Reshaping an antibody interface against a PapB/FocB family regulator

The target was a PapB/FocB family transcriptional regulator of fimbrial expression from Escherichia coli: MLLRNGMGLLSKDRYTSPGSMSIEHFRCLVEISSINSQKTIMAMEDYFVHGKTRKEACERNNVAQSYFSISVKSLLR

The starting binder was an antibody Fv: VH: EVKLEESGGGLVQPGGSMKLSCAASGFTFSLLYMDWVRQSPEKGLEWVAEIGPQIYNGAIHYAESVKGRFTVSRDDSKSSVYLQMNSLRAEDTGIYYCSGIAMQYWGQGTLVTVSA VL: QVVLTQSPGIMSASPGEKVTITCSASSSVDDLYWFQQKPGTSPKLWIYSTDDLASGVPARFRGSGSGTSYSLTISRMEAEDAATYYCQQSSISSTTFGGGTKLEIK

This is the structural model for those sequences.
Amino acid sequence: MLLRNGMGLLSKDRYTSPGSMSIEHFRCLVEISSINSQKTIMAMEDYFVHGKTRKEACERNNVAQSYFSISVKSLLR
Amino acid sequence: EVKLEESGGGLVQPGGSMKLSCAASGFTFSLLYMDWVRQSPEKGLEWVAEIGPQIYNGAIHYAESVKGRFTVSRDDSKSSVYLQMNSLRAEDTGIYYCSGIAMQYWGQGTLVTVSA
Amino acid sequence: QVVLTQSPGIMSASPGEKVTITCSASSSVDDLYWFQQKPGTSPKLWIYSTDDLASGVPARFRGSGSGTSYSLTISRMEAEDAATYYCQQSSISSTTFGGGTKLEIK
Repeated sequence: MLLRNGMGLLSKDRYTSPGSMSIEHFRCLVEISSINSQKTIMAMEDYFVHGKTRKEACERNNVAQSYFSISVKSLLR
Repeated sequence: EVKLEESGGGLVQPGGSMKLSCAASGFTFSLLYMDWVRQSPEKGLEWVAEIGPQIYNGAIHYAESVKGRFTVSRDDSKSSVYLQMNSLRAEDTGIYYCSGIAMQYWGQGTLVTVSA
Repeated sequence: QVVLTQSPGIMSASPGEKVTITCSASSSVDDLYWFQQKPGTSPKLWIYSTDDLASGVPARFRGSGSGTSYSLTISRMEAEDAATYYCQQSSISSTTFGGGTKLEIK
């Protein structure tokens, strides 16, 4: 778990850009999260692992961008 | 590090065909969406096509200006993306880039000139 | 199809000047990207998600905006900032770029 990158700094961590994670890292974060929505998990994977923009990832998976943003905050807490 | 290198450009007559290749090296190519983008002095940057990971049904989309004439494909075993261009027109002239990871990585481009 | 209109098309700035480049969208986009390109090179991702600087981009750059109105600002122009800047948006099967703003050093 990379708590120092996401929690030890008040500025944003470096895992906020598209395509910024390996699939293994993403799956670990999902496993320790409270996120259960498969659509949201798939949208976040499209963004973090497969390198789509936030808008495209949400459109493709039928997730509201506002809910995506909330879920990303929960994933990276 | 992801590296992208395009090849296959050159001079072609209107109505002709050409196939571009993009070789990638880096992490897990098979999990990435890949794009073709072209650039000309008249139109600037213009998105051409995208192709998604095969494990997510390999979603393919085209710009309206090239639909029906261009075909994008990928070969994950060679970490490569291809653009087959048919029925070429003068307005298809430009530098063709492959790009990935929300266009964070770009190749150096290959020049396509469509001229009589 | 979302049309992005950049303004100005060309501008010059002296070292130390504040520079603002704008990008107007024909409909709301909420997720705007900026690219920098120097002659003879490929575009480089410069600002993603409207206001986040790409890795290695100097802190003098800032992105801002919402809805249909976006800007890239350089707080103090430096010679190395001379380049063409493009805005970009993406939606399903539709990615569009602005026409570019060529920024020159005086």

Residues are numbered sequentially along each chain, rather than by an antibody scheme. Binder residues carry the label VH or VL, and unlabelled residues belong to the target. All structures and outcomes here came from computer models, and none was checked at the bench.

The site centred on the loop from Gly51 to Thr53 and the helices on either side, one carrying Asp46, Val49 and His50, the other Arg54, Lys55, Glu56, Glu59 and Arg60. Ile23 and a second loop, Thr16 to Gly19, lay alongside. In the starting model, VH gathered around His50 and made backbone hydrogen bonds to it and to Gly51, while VL met the charged helix and the stretch from Thr16 to Pro18. Each trial put substitutions into the best design so far, the template, and was compared with it.

Trial 1 combined VH Y56N with VL S91W and was predicted to bind worse. VH Tyr56, in CDR-H2, had packed against His50 and hydrogen-bonded to it. Asparagine can still form hydrogen bonds, but it is shorter and has no ring. VL Ser91, in CDR-L3, had only grazed Lys55, Glu56 and Glu59, a charged surface that may not welcome a bulky indole. The variant could not be placed reliably on the target, so these explanations were inferences from the old contacts.

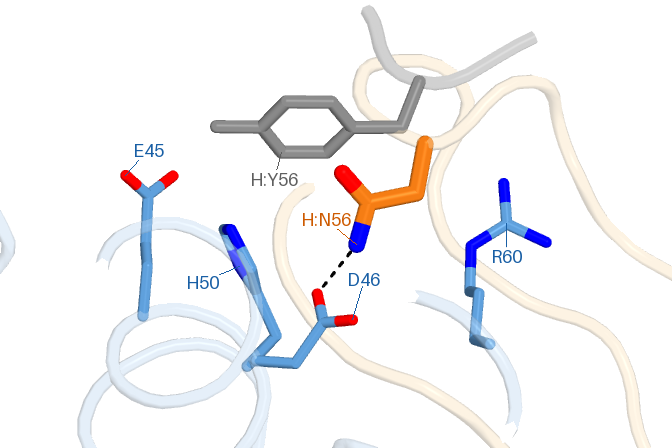
VH Y56N beside Glu45, Asp46, His50 and Arg60, with the old side chain in gray, the new one in orange and target residues in blue. In every panel, a dashed line is a polar contact in that particular model; the description keeps to bonds found in a majority of the models.

Trial 2, VL D31Q/S91H, also weakened predicted binding and gave no dependable pose. VL Asp31, in CDR-L1, had hydrogen-bonded to the backbone of Arg54 and Lys55 and rested against Lys55. A short carboxylate suits backbone amides flanked by positive side chains, whereas glutamine is longer and neutral. Histidine again put a ring at VL 91, and either change could have been responsible.

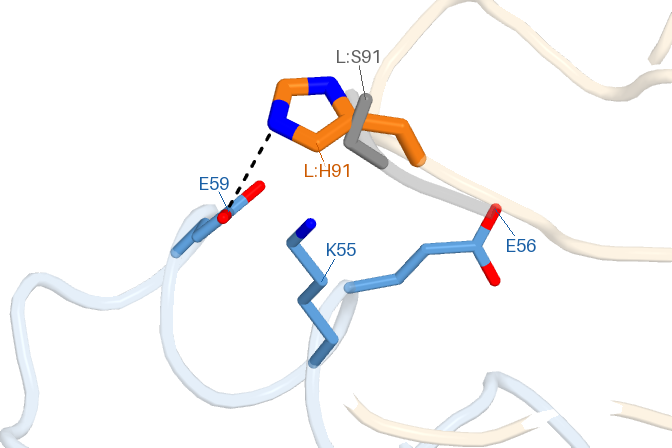
VL S91H with Lys55, Glu56 and Glu59.

In trial 3, VL Y33F/S49D was predicted to bind worse, and its position on the target was uncertain. VL Tyr33, in CDR-L1, had packed on Thr53, and phenylalanine kept the ring while dropping the hydroxyl. VL Ser49, in CDR-L2, had just brushed Tyr47. The old contacts offered little explanation, although a new charge in a partly sheltered spot can be costly.

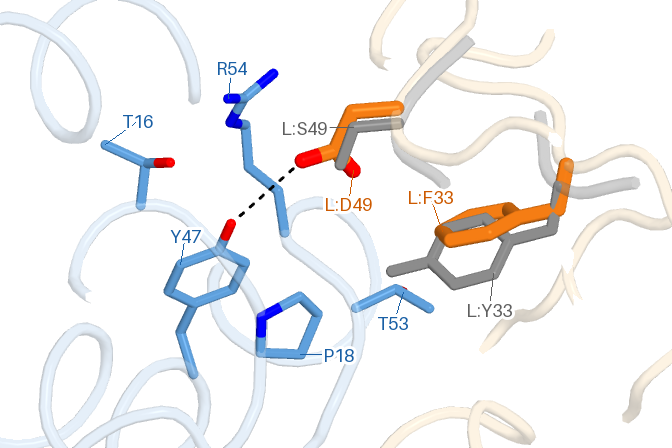
VL Y33F/S49D near Thr16, Pro18, Tyr47, Thr53 and Arg54.

Trial 4 paired VH A59L with VL Y33S, and predicted binding fell. Serine kept a hydroxyl at VL 33 but removed the ring that had lain on Thr53. VH Ala59, in CDR-H2, had made only glancing contact with Arg60, and leucine added greasy bulk near that charge. No clear binding mode emerged to show which mattered.

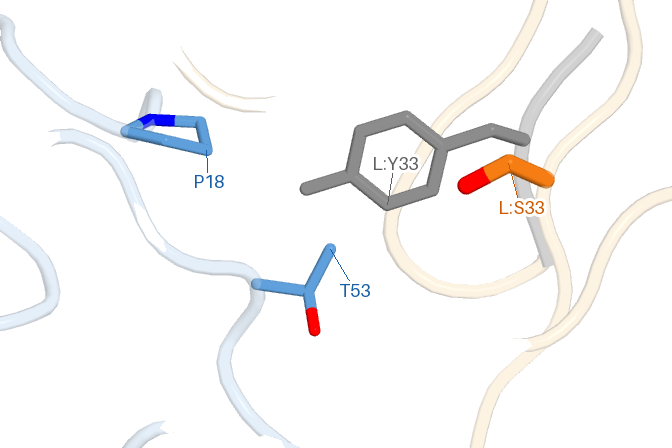
VL Y33S with Pro18 and Thr53.

For trial 5, VH L31S/I101Y, the prediction was again worse binding, with no settled pose. VH Leu31, in CDR-H1, had packed on Ile23 and His50 while its backbone hydrogen-bonded to His50. Serine could in principle keep that bond, but could hardly replace the hydrophobic contact. VH Ile101, in CDR-H3, had sat against Gly19, where the target's backbone is exposed and a tyrosine may have been too large.

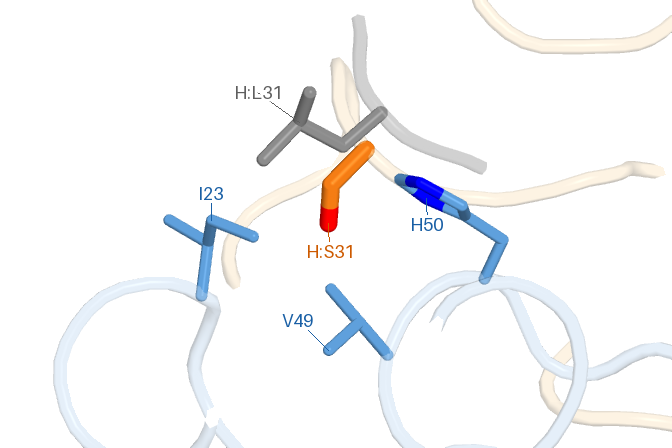
VH L31S beside Ile23, Val49 and His50.

Trial 6, VL V29I/S49D, was predicted to bind less well than the template and could not be docked with confidence. VL Val29, in CDR-L1, had lain at the fringe of Lys55, and isoleucine added only a methylene group. Aspartate at VL 49 had now accompanied a loss alongside different mild partners, which cast suspicion on it without isolating it.

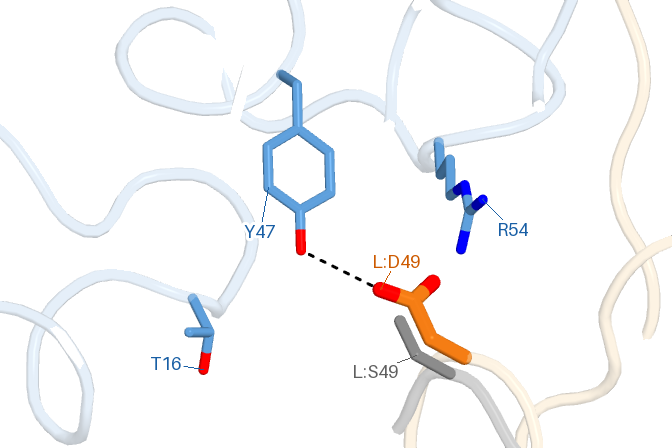
VL S49D with Thr16, Tyr47 and Arg54.

Trial 7 used VL Y33G/S49D, and this too was predicted to bind worse. Glycine removed the entire side chain that had packed on Thr53 and probably loosened CDR-L1. With the aspartate near Tyr47 present again and no trustworthy pose, the two effects could not be separated.

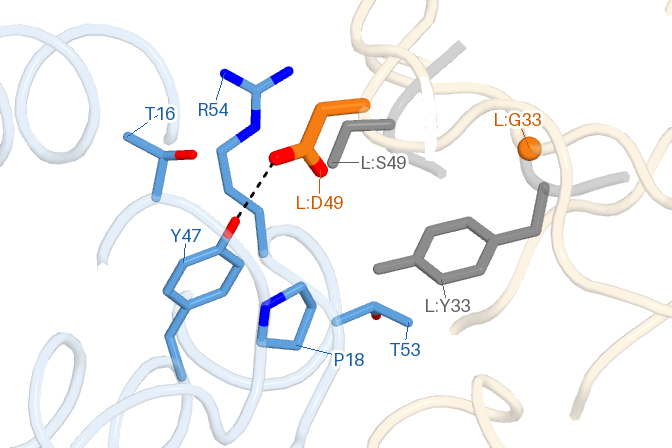
VL Y33G/S49D near Thr16, Pro18, Tyr47, Thr53 and Arg54.

In trial 8, VH E50Q with VL Y48M lowered predicted binding and left the pose unresolved. VH Glu50, in CDR-H2, had formed a salt bridge with Lys52 while sitting close to the like charge of Glu56. Glutamine would relieve that repulsion at the price of the bridge. The framework residue VL Tyr48 had hydrogen-bonded to Thr16 and lain across Thr16, Ser17 and Pro18, and methionine offered neither the hydroxyl nor the flat face.

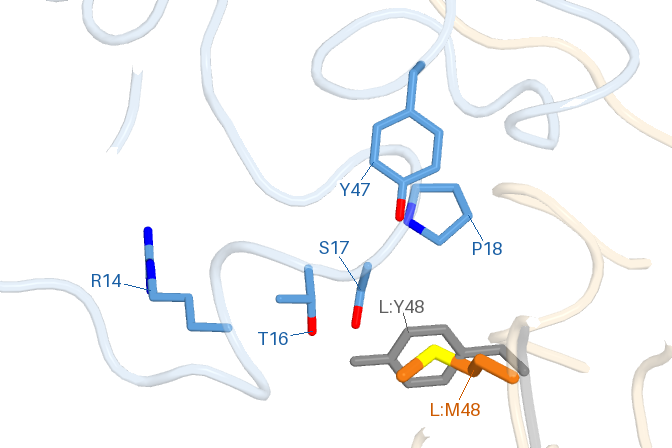
VL Y48M with Arg14, Thr16, Ser17, Pro18 and Tyr47.

Trial 9, VH L32R/Y33F, was predicted to bind far better and became the new template. In CDR-H1, VH Leu32 had simply packed on His50. Arginine kept that contact and also hydrogen-bonded to the backbone of Gly19 and Val49, linking separate parts of the site. Its long stem can pack much as leucine does, while its tip donates hydrogen bonds to exposed carbonyls. VH Phe33 lost the tyrosine's hydrogen bond to Arg60 but kept the packing on His50 and Lys52 and the backbone bond to His50.

Elsewhere, the backbone of VL Val29 gained a hydrogen bond to Gln65, and VL Asp31 came to rest against Arg54, with which it formed a salt bridge in the new template. The arginine's added bonds were an appealing explanation for the gain, but neither substitution was tested alone.

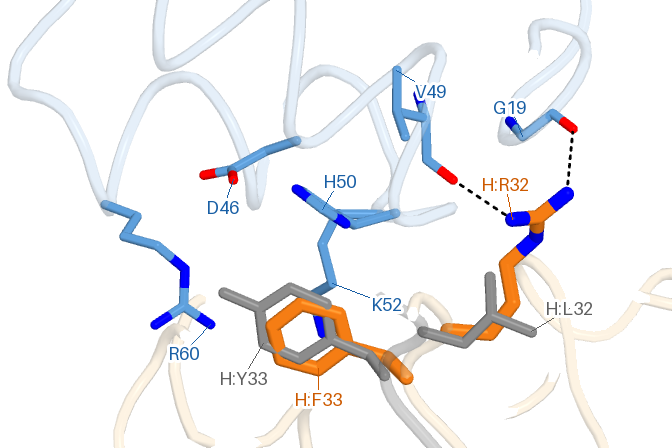
VH L32R/Y33F among Gly19, Asp46, Val49, His50, Lys52 and Arg60.

Trial 10 joined VH F33D to VL D31Q and was predicted to bind far worse, with no reliable pose. Aspartate at VH 33 might have seemed a match for Lys52, but it removed the ring that packed on both Lys52 and His50. Glutamine at VL 31 gave up the charge that paired with Arg54 and probably disturbed the bonds to the target's backbone.

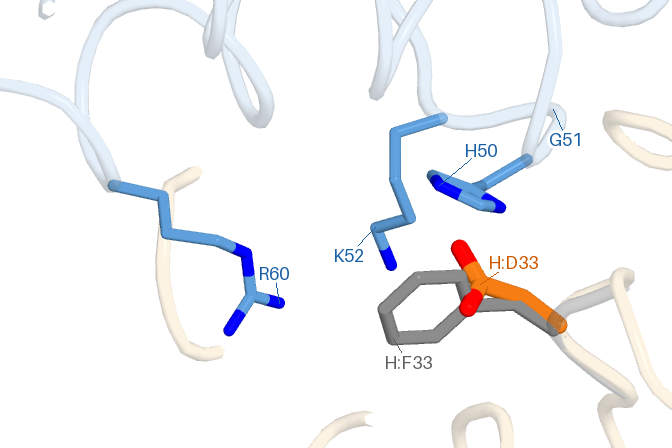
VH F33D, overlaid on the template's pose, with His50, Gly51, Lys52 and Arg60.

Predicted binding dropped sharply in trial 11, VL Y33K/S90D, and the model found no convincing placement. Lysine replaced the ring on Thr53 with a flexible positive side chain, facing a stretch already rich in lysine and arginine. VL Ser90, in CDR-L3, had packed against Glu56, so aspartate there would likely have set one negative charge against another.

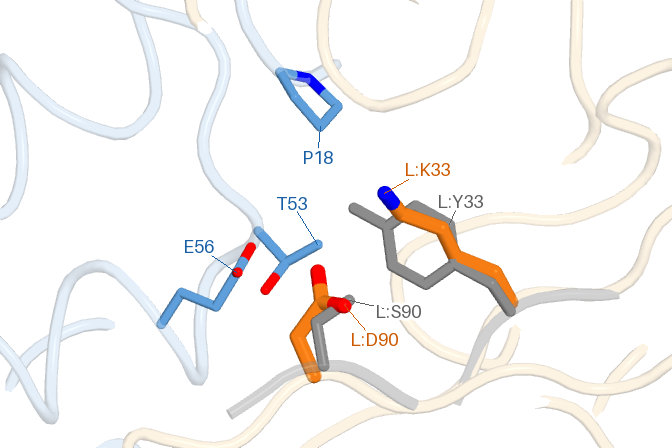
VL Y33K/S90D, overlaid on the template's pose, with Pro18, Thr53 and Glu56.

Trial 12, VL D31E/T95N, was likewise predicted to bind far worse and lacked a firm pose. Glutamate kept the charge of VL Asp31 but carried it farther out, which may have prevented it from reaching the backbone of Arg54 and Lys55 while also pairing with Arg54. Together with the glutamine variants, this suggested that length mattered here. However, VL Thr95, in CDR-L3 and only marginally in contact with Glu56, had changed too.

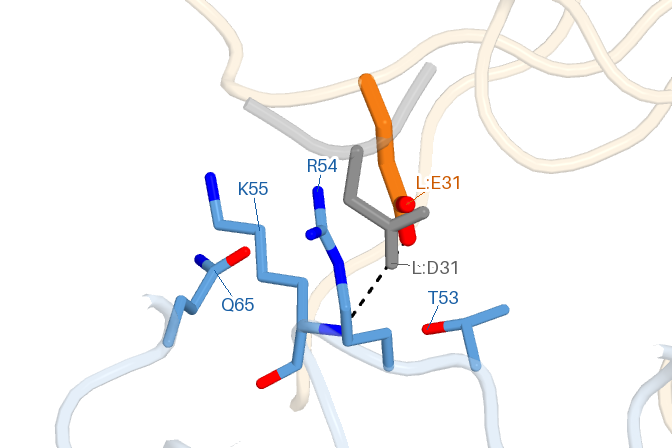
VL D31E with Thr53, Arg54, Lys55 and Gln65.

Trial 13, VH Y56H/I101T, was predicted to bind better and was carried forward. In the template, VH Tyr56 had hydrogen-bonded to Asp46 and packed on Asp46 and His50. Histidine kept the hydrogen bond with a smaller polar ring, although the packing was no longer evident in this model. VH Thr101 sat on Gly19 as isoleucine had, and the backbone of VL Ser90 gained a hydrogen bond to Lys55. Trimming these side chains may have let the surfaces settle together, though the credit belonged to the pair.

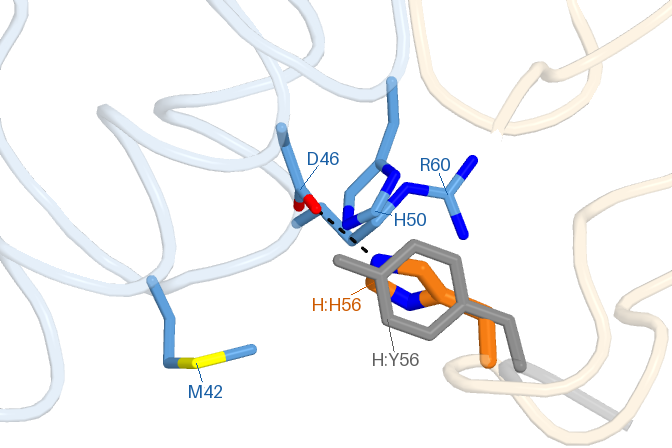
VH Y56H with Met42, Asp46, His50 and Arg60.

With VH R32H/T101I in trial 14, predicted binding became far worse and no pose was well supported. Histidine lacks arginine's reach and probably could not span the backbone of Gly19 and Val49. Isoleucine merely restored a residue that had been compatible with VH Arg32 in trial 9, so the loss of the arginine was the likelier main cause.

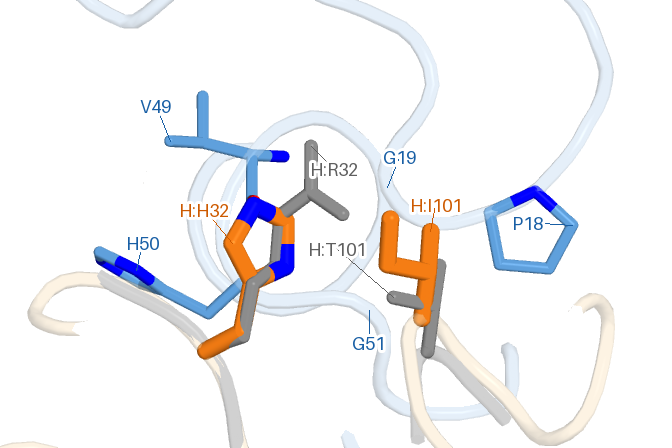
VH R32H/T101I near Pro18, Gly19, Val49, His50 and Gly51.

Trial 15, VL D52E/I92V, improved predicted binding and became the template. VL 52, in CDR-L2, made no persistent contact with the target as either aspartate or glutamate. In CDR-L3, VL Val92 did what isoleucine had done, packing on Glu59 and Arg60 and hydrogen-bonding to Glu59 through its backbone. Across the interface, VH Leu31 gained packing on Val49. The contacts at the substituted positions did not explain the improvement.

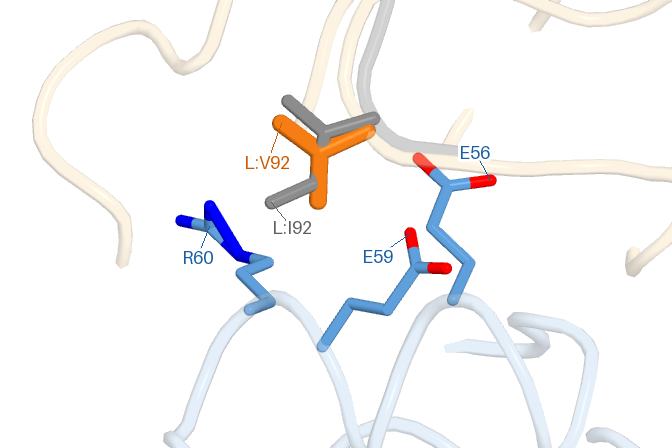
VL I92V with Glu56, Glu59 and Arg60.

Trial 16, VH I55V/G58Y, was predicted to bind about as well as the template and was not kept. In CDR-H2, VH Ile55 had skimmed Glu45 and His50, whereas valine packed on His50. VH 58 had no lasting target contact as glycine or as tyrosine. VH Glu50 gained a salt bridge with Arg60, but VH His56 lost the packing on His50 that it showed in the current template. The gains and losses may simply have cancelled.

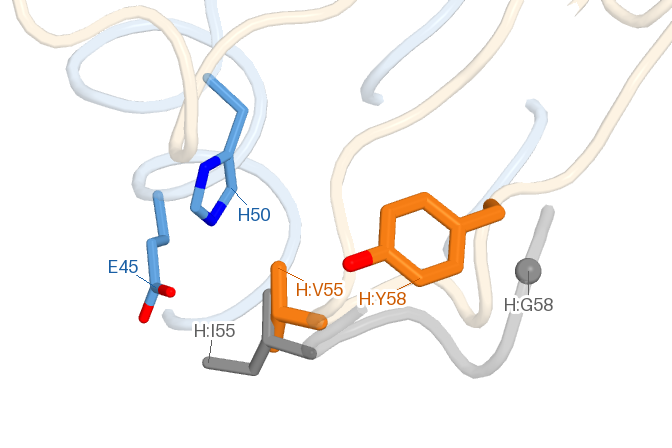
VH I55V/G58Y with Glu45 and His50.

Trial 17, VH T101V/VL S90G, was predicted to bind worse. VH Val101, similar in shape to threonine but without the hydroxyl, still packed on Gly19. VL Ser90 had packed on Thr53 and made a backbone hydrogen bond to Lys55, while glycine only skirted Thr53, Lys55 and Glu56. A side-chain change can cost a backbone bond in this way, perhaps by making the loop more mobile. VH Leu31 also lost its packing on Val49, and VH Arg32 its packing on Gly19, so the changes extended across both chains.

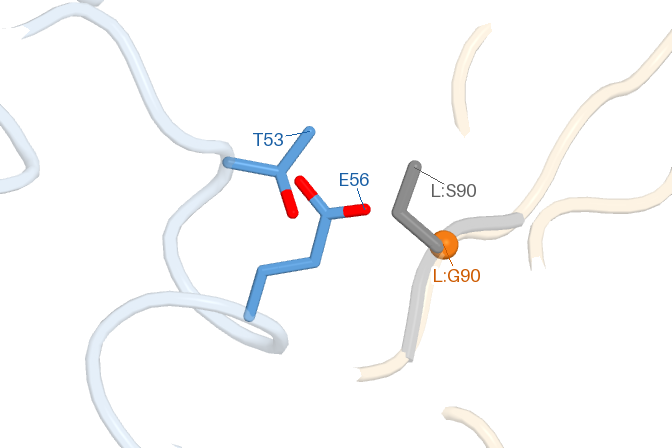
VL S90G with Thr53 and Glu56.

The best design overall was therefore that of trial 15, carrying VH L32R/Y33F/Y56H/I101T and VL D52E/I92V. It was predicted to bind far better than the starting antibody, with a confidently modelled interface.

Its sequence was: VH: EVKLEESGGGLVQPGGSMKLSCAASGFTFSLRFMDWVRQSPEKGLEWVAEIGPQIHNGAIHYAESVKGRFTVSRDDSKSSVYLQMNSLRAEDTGIYYCSGTAMQYWGQGTLVTVSA VL: QVVLTQSPGIMSASPGEKVTITCSASSSVDDLYWFQQKPGTSPKLWIYSTDELASGVPARFRGSGSGTSYSLTISRMEAEDAATYYCQQSSVSSTTFGGGTKLEIK

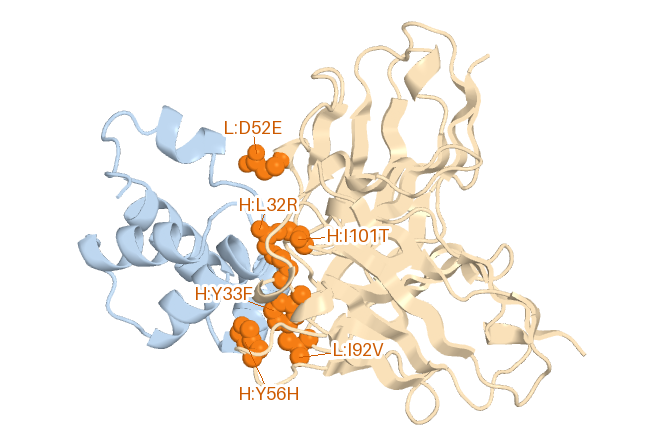
The final complex, with the target in pale blue, the binder in pale orange and the side chains that differ from the start as orange spheres.

The predictions favored a binder that surrounded His50 and hydrogen-bonded to the target's exposed backbone. On VH, that meant a hydrophobic leucine at 31 against Ile23, Val49 and His50, a long hydrogen-bond donor, arginine, at 32 to reach Gly19 and Val49, and an aromatic ring at 33 on His50 and Lys52. They also favored a small polar ring at VH 56, which in the final model bonded to Asp46 and Arg60, and a compact threonine at VH 101 against Gly19. The salt bridge from VH Glu50 to Lys52 and the backbone bond from VH Ala102 to Gly51 were retained.

On VL, the predictions favored a short acid at 31 for Arg54 and Lys55, tyrosines at 33 and 48 for Thr53 and the Thr16 to Pro18 loop, serine at 90, and a small branched hydrophobic residue at 92 against Glu59 and Arg60. Because substitutions always came in pairs, the cautions were provisional, but the models argued against stripping the contacting rings, shortening VH Arg32, lengthening VL Asp31, placing aspartate at VL 49 or 90, and adding bulky rings at VL 91 or VH 101.